Our target is an anti-sigma factor antagonist from an Acidobacteriota bacterium.

Target sequence: MRITARFADDIAIVSLSGKFLAGSDGPYLRQKVKDFIDAGTKKLVIDFADVPYIDSTGLGFLAGTRVTAQNASVRMVLSNINVHVRKILDDVKLSQFFVIAPDEAAALAKVNELEPATPDSPPEAAAPKPRGRKAAANPTEPS

The starting nanobody, numbered straight along the chain: QVQLVESGGGLVQPGRSLRLSCAASGYTISDDIMAWYRQAPGKQRELVASILGRSLAVYADSVKGRFTISRDNGKNTVYLQMNSLKPEDTAVYYCNVVLEGYWGQGTQVTVSS

Predicted complex (target, then binder):
């Protein structure tokens, strides 16, 4: 399987091509995506247009990448998930942990709309409401 | 051998809180996706909450804002904090390792006057 990357403005678009093979493909792909994140990417689109199928190794990769993105405050969207791959994600209850867009244009728009992921160690000084009236999470803004 | 042991269930009054625990042995739950399911008598088992990594969580609509899933990887344990309990929350609660399909035996939660 091959991984290629390109950019649209400040958005990294990582295109996956081919089947996820058991064994070495999972660790290799996970490391490559981690390298992009560690290089300072804050907006990531992972494109599945050329991914016809995903196995248990690929599922572990996606789960690990989602956690890595969370910990690095990286917004992540998956694009071009075919109906077969989508059903696999739904069946194992992973789809709810991802933002999925039907195509690249929708994914680019969506990744710009997302809030940055909150790291596991939220800053103490950023306490959202010292007055205790309403939670800051209930503004009139839609989400 | 993998075992998941749920605890912390019981009989409580409406509006009270319970904290369920799921201790794993024979399996390390560090970054796996873990879930709580529940099954009321005569109903299908339904997803209550799931957690991926340390803090990524999703909830059933019926429990959002009342229940919180968490994990302590040092104790190899997953928790479900259940606040503002309602009679409709009465069920057997099961812990699950989602990608491996391991299940606990369940703990009964009964919310009644």

Everything that follows is computed, not measured: both the structures and the effect of each edit are inferred from how a structure prediction model rates the interface.

## S55Y with L56T

Here's what S55Y and L56T together do to this binder: they are predicted to lower its affinity by a large margin. Both positions sit in CDR2. In the starting design, Ser55 hydrogen-bonds to the target's Asp120, while Leu56 packs against Arg66, Gln70 and Phe97. With the edits in, the model can't settle on a placement for the binder, so there are no new contacts to read. One possible reason is that threonine, smaller and more polar than leucine, covers Phe97 less well. The two edits came together, though, so we can't divide the blame. The starting design remains the working design.

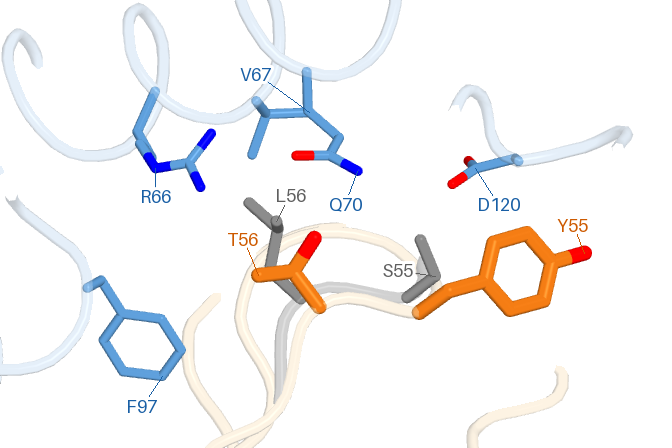
S55Y and L56T, with the old side chains in gray, the new ones in orange and the target's residues, including Arg66, Phe97 and Asp120, in blue; the variant is laid onto the earlier design's pose. Dashes in these pictures mark polar contacts in a single prediction; the description keeps to bonds found in a majority of the models.

## S50W with L52W

The variant with S50W and L52W shows much poorer binding, as the model sees it. These are two more CDR2 positions. Ser50 is a small residue resting on the target's Phe97, and Leu52 reaches into a greasy patch formed by Ala63, Val67 and Phe97, with Arg66 alongside. Once both become tryptophan, the modelled complex is too uncertain to interpret. Tryptophan is far larger than either residue it replaces, so crowding is a fair guess, but only a guess. We set this design aside and keep the working design as it is.

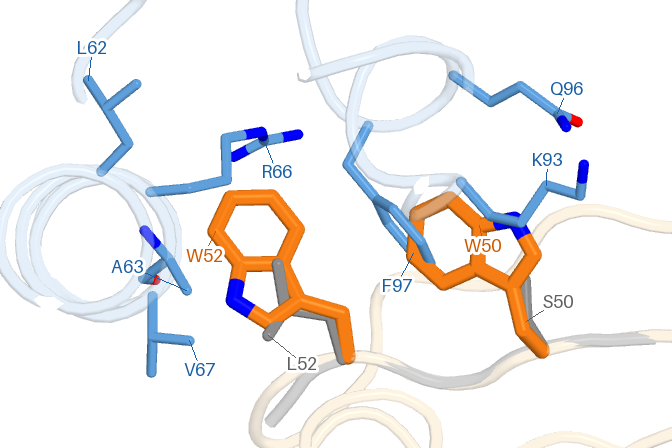
S50W and L52W beside the target's Ala63, Arg66, Val67 and Phe97, with the variant laid onto the earlier design's pose.

## G53Y with S55R

For the variant carrying G53Y and S55R, predicted affinity relative to the working design falls, and falls a long way. Gly53, in CDR2, only grazes the target's Val67. Its neighbor Ser55 holds the hydrogen bond to Asp120. You might expect a positively charged arginine to suit a negatively charged aspartate, yet the model finds no reliable placement, so that attraction never shows up in the contacts. Perhaps tyrosine is simply too big where glycine had no side chain at all. We can't separate the two edits, and neither is carried forward.

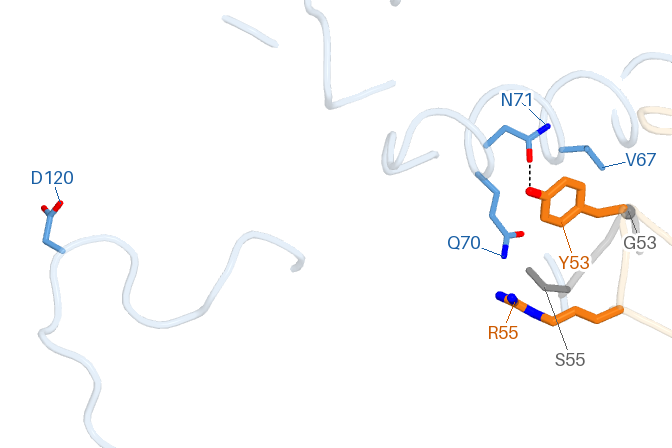
G53Y and S55R near the target's Val67, Gln70, Asn71 and Asp120.

## L52Y with L56Q

With L52Y and L56Q, the binder may well bind the target far less avidly, according to the prediction. Both leucines belong to the CDR2 surface that covers Phe97. Leu52 also packs against Ala63, Arg66 and Val67, and Leu56 against Arg66 and Gln70. After the edits, the model again has no trustworthy position for the binder. Both replacements bring polar groups to places where leucine offers only hydrocarbon, which probably suits this greasy patch less well. The working design keeps both leucines.

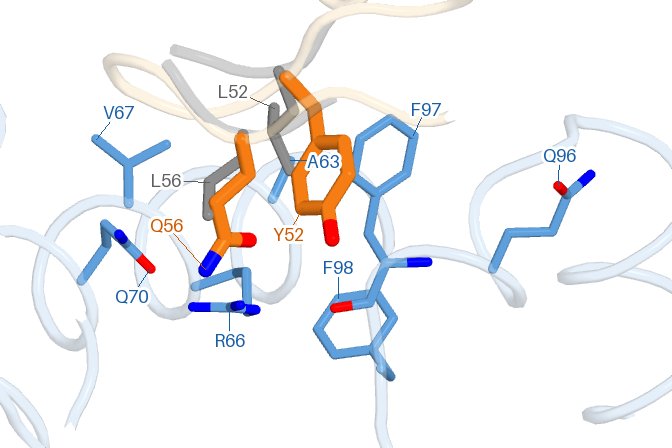
L52Y and L56Q around the target's Ala63, Arg66, Val67 and Phe97, with the variant laid onto the earlier design's pose.

## S50T with S55W

The binder bearing S50T and S55W is predicted to stick to the target about as well as the working design. Here we do get contacts to read. Thr50 still packs against the target's Phe97, just as serine did. Trp55 gives up the hydrogen bond to Asp120 and instead packs against Asp120, Ser121 and Pro122. The binder also shifts, and Ile33 in CDR1 trades Phe97 for Ala63 and Leu94. The broad tryptophan surface may roughly pay for the lost hydrogen bond. A level result doesn't replace the working design, so Ser50 and Ser55 stay.

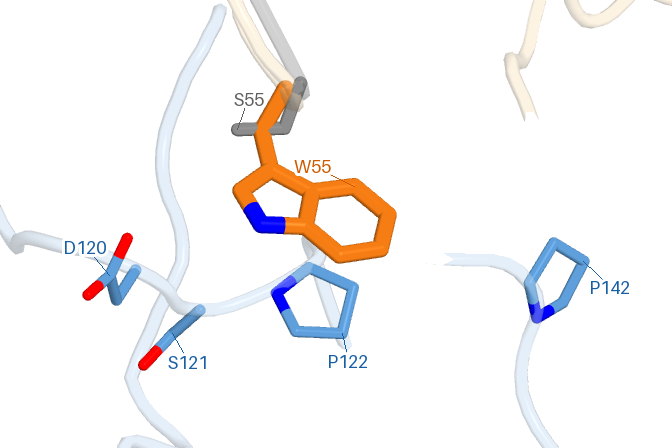
S55W beside the target's Asp120, Ser121 and Pro122, with the old binder laid onto the new pose.

## R54Y with A57Q

Here's what R54Y and A57Q do to this binder: they are predicted to raise its affinity, a plain gain. Arg54, in CDR2, packs against the target's Asp120. Tyr54 packs against Ser121 instead, a little further along the same loop. At position 57, also in CDR2, alanine grazes Phe97, and glutamine does no more than that. The visible change is therefore at 54, where an aromatic ring may suit this loop better than a long charged chain. Still, the edits were tried as a pair, so the credit stays shared. Both go into the working design.

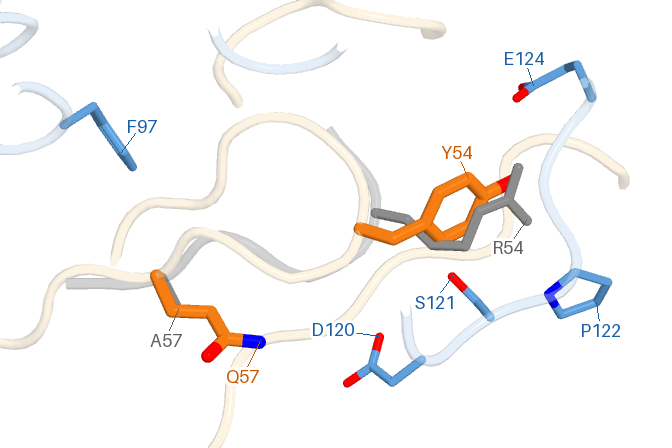
R54Y and A57Q, with the target's Phe97, Asp120, Ser121 and Pro122 among the residues drawn.

## I33Y with Y59F

The variant with I33Y and Y59F shows better predicted binding, again by a plain margin. Ile33, in CDR1, packs against the target's Phe97. Tyr33 keeps that contact, adds Leu94, and its side chain hydrogen-bonds to the backbone of Val92 and Lys93. Position 59, at the end of CDR2, has no steady contact with the target before or after. Elsewhere, Tyr54 picks up Pro123. Tyrosine likely helps at 33 because it pairs a greasy ring with a polar hydroxyl, although nothing here tests it apart from Y59F. Both edits join the working design.

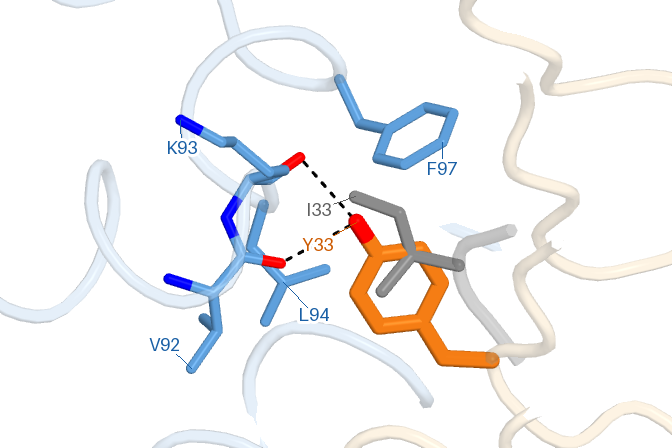
I33Y beside the target's Val92, Lys93, Leu94 and Phe97.

## S50D with G53P

For the variant carrying S50D and G53P, modelled affinity relative to the working design drops sharply. In the working design, both residues touch the target only lightly: Ser50 brushes Phe97, and Gly53 brushes Val67 and Asp120. After the edits, the model can't place the binder with any assurance. Putting a negative charge next to greasy Phe97 is a plausible problem. Proline is also much stiffer than glycine, so position 53 may share the blame. The working design keeps its serine and glycine.

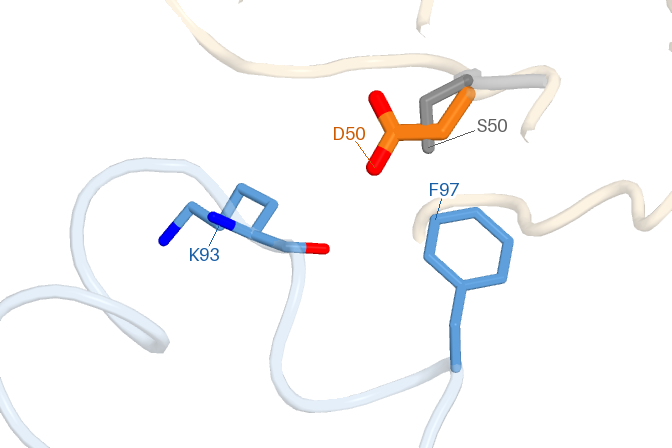
S50D near the target's Lys93 and Phe97, with the variant laid onto the earlier design's pose.

## Y33Q with L52F

With Y33Q and L52F, the binder may well bind the target much less avidly, the model suggests. Tyr33 is the CDR1 residue that hydrogen-bonds to the backbone of Val92 and Lys93 while packing against Leu94 and Phe97. Leu52 covers Ala63, Arg66, Val67 and Phe97. With both changed, no dependable arrangement comes back. Glutamine can still form hydrogen bonds, but it has no aromatic ring to lay against Leu94 and Phe97, and that may matter. How much phenylalanine at 52 contributes, we can't tell. Neither edit is kept.

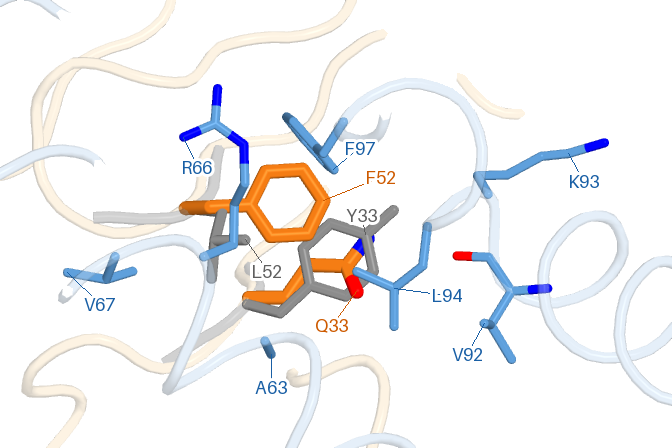
Y33Q and L52F among the target's Ala63, Val67, Val92, Lys93 and Phe97, with the variant laid onto the earlier design's pose.

## L52V with L56W

The binder bearing L52V and L56W is expected to stick to the target worse than the working design. Val52 still packs against Ala63 and Phe97 but loses Arg66 and Val67. Trp56 keeps Phe97, drops Arg66, and adds Leu94 and Gln96. The binder shifts as well. It gains a salt bridge from its Asp32 to the target's Arg30, plus packing of Asp31 on Val67 and of Leu99 on Phe61. Meanwhile Tyr33 loses both hydrogen bonds and its contact with Phe97. The likely reading is that the new contacts don't make up for what Tyr33 gives away. The working design is unchanged.

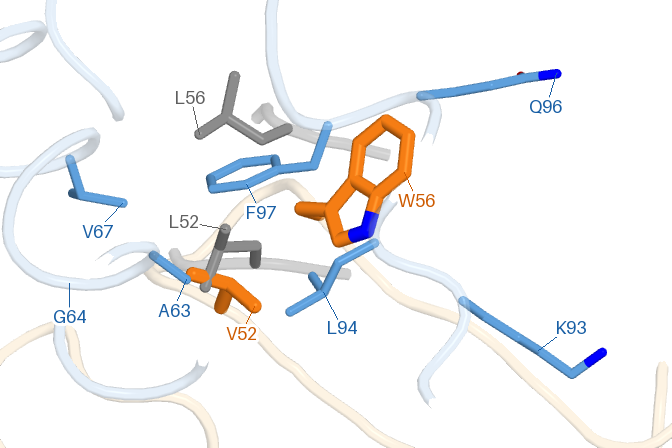
L52V and L56W with the target's Ala63, Val67, Leu94, Gln96 and Phe97.

## Y33F with L99K

Here's what Y33F and L99K do to this binder: they are predicted to lower its affinity, and by a lot. Phenylalanine is tyrosine without the hydroxyl, so it can't make the hydrogen bonds to the backbone of Val92 and Lys93. In the shifted complex, Phe33 packs only against Leu94. In CDR3, Leu99 packs against the target's Leu59, whereas Lys99 merely skims Gly60. The lost hydroxyl is a reasonable suspect, but swapping a greasy leucine for a charged lysine could hurt too. Tyr33 and Leu99 stay in the working design.

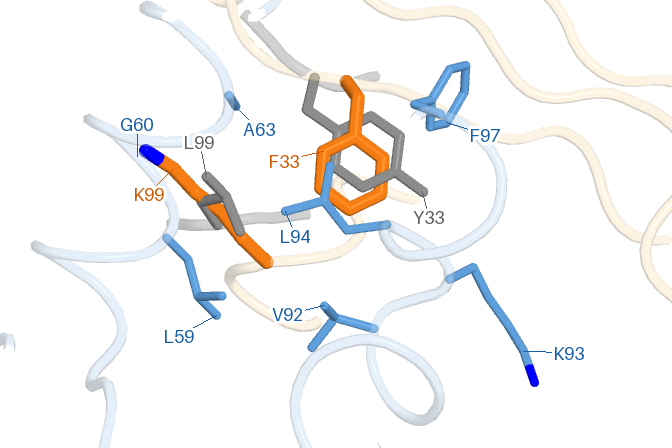
Y33F and L99K beside the target's Leu59, Gly60, Val92, Lys93 and Leu94.

## Y33M with S55T

The variant with Y33M and S55T shows poorer predicted binding, though it isn't among the steepest falls. Met33 still packs against Leu94 and Phe97, and adds Lys93, but both hydrogen bonds to the target's backbone are gone. At 55, threonine keeps what serine had: one hydrogen bond to Asp120 from its own backbone and another from its side chain. The binder moves a little too. Methionine is greasy but can't replace tyrosine's hydroxyl, which probably accounts for some of the loss. The working design carries on without these edits.

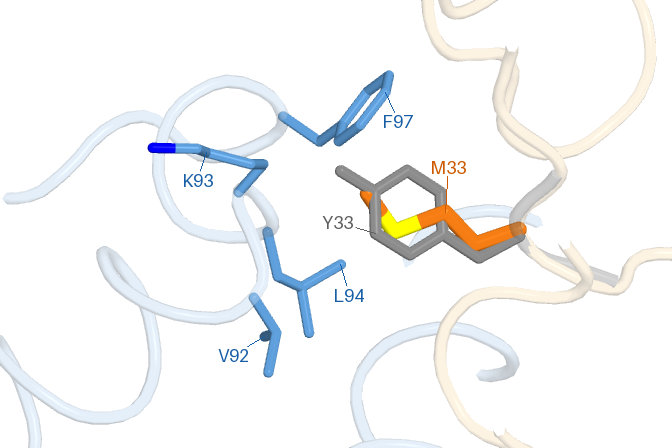
Y33M with the target's Val92, Lys93, Leu94 and Phe97, the old binder laid onto the new pose.

## V58A with L99A

For the variant carrying V58A and L99A, predicted affinity relative to the working design rises, and by a large margin. Val58, in CDR2, packs against Gln96 and Phe97; Ala58 packs against Lys93 instead. In CDR3, Leu99 rests on Leu59, while Ala99 just skims Ser56, Leu59 and Gly60. The binder shifts, and Leu47, a framework residue, now packs against Val92. Trimming two side chains may let the binder settle differently, but the contact changes alone don't explain so large a gain. Nor can we say which alanine matters more. Both enter the working design.

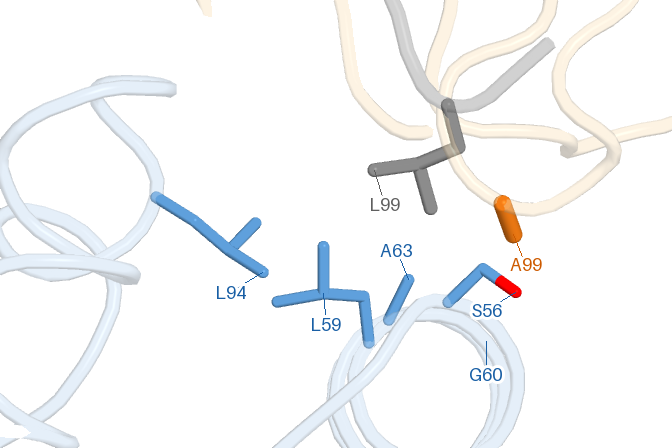
L99A near the target's Ser56, Leu59, Gly60, Ala63 and Leu94.

## Y54Q with L56Y

With Y54Q and L56Y, the binder may well bind the target far less avidly, by the model's estimate. By now, Tyr54 packs along Asp120, Ser121, Pro122 and Pro123, with a backbone hydrogen bond to Asp120. Gln54 keeps all of that except Pro123. Tyr56 holds on to Phe97, loses Arg66, and hydrogen-bonds to the backbone of Lys93. But Tyr33 loses its own bond to Lys93, along with Val92 and Phe97, and gains only Ala63. Val98 and Ala99 both move onto Gly60. Glutamine's lack of an aromatic ring may weaken the hold on the proline loop, but the disturbance at Tyr33 could count as well. The working design stands.

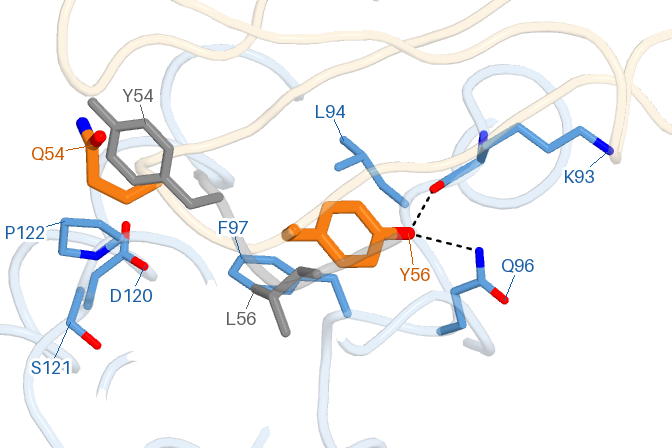
Y54Q and L56Y with the target's Lys93, Phe97, Asp120, Ser121 and Pro122.

## D31F with L52Y

The binder bearing D31F and L52Y is predicted to stick to the target much worse than the working design. Asp31, in CDR1, only brushes Val67, and Phe31 finds no steady contact at all. Tyr52 keeps Ala63 and Val67, exchanges Arg66 for Gly64, and hydrogen-bonds to Gly64's backbone. Across the shifted interface, Tyr33 loses its hydrogen bond to Lys93 and its packing on Phe97, and Val98 comes off Val92. One new hydrogen bond probably can't cover those losses. Neither edit is carried forward.

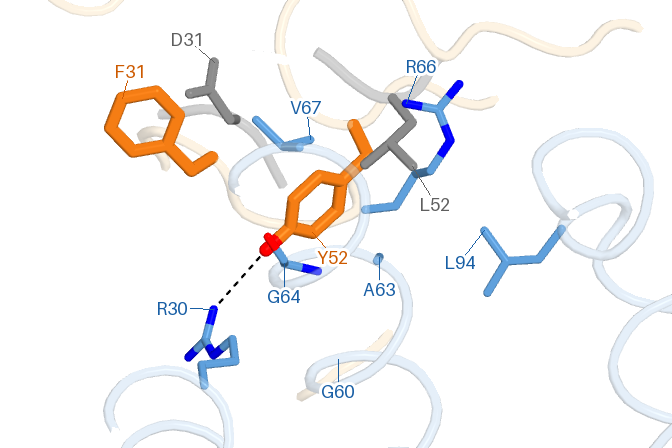
D31F and L52Y near the target's Ala63, Gly64, Arg66 and Val67.

## Where we end up

The best design overall is the one that took in V58A and L99A, on top of R54Y, A57Q, I33Y and Y59F. Its predicted affinity is far better than the starting nanobody's, and the model is confident about the interface.

Final sequence: QVQLVESGGGLVQPGRSLRLSCAASGYTISDDYMAWYRQAPGKQRELVASILGYSLQAFADSVKGRFTISRDNGKNTVYLQMNSLKPEDTAVYYCNVVAEGYWGQGTQVTVSS

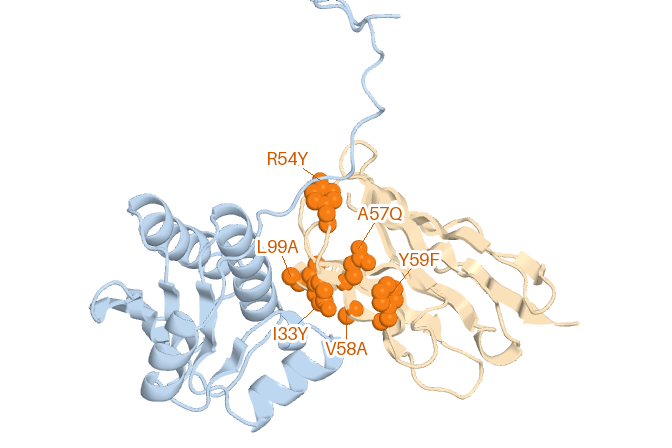
The whole final complex, with the target in pale blue, the binder in pale orange and the side chains that differ from the start as orange spheres.

## What this target wants from a binder

The predictions favor a tyrosine at position 33, with a ring for Leu94 and Phe97 and a hydroxyl for the backbone of Val92 and Lys93. Glutamine, phenylalanine and methionine each lack one of those features, and each came out worse, though always alongside a second edit.

Positions 52 and 56 favor leucine, over Ala63, Arg66, Val67 and Phe97. Larger, smaller and more polar replacements all came out behind, again only in pairs.

Around Asp120 to Pro123, tyrosine at 54 looks better than arginine or glutamine. Serine at 55 supplies hydrogen bonds to Asp120. Tryptophan there held level alongside S50T, so that side-chain bond may not be essential.

Position 50 seems to want something small and uncharged, and 53 is best left as glycine. Alanines at 58 and 99 are favored as a pair, and a lysine at 99 looks risky. Leu47 and Val98 both pack against Val92, but neither was varied, so their importance is still open.

Above all, be wary of edits that win a new contact while pulling Tyr33 out of place. In these predictions, that trade never pays.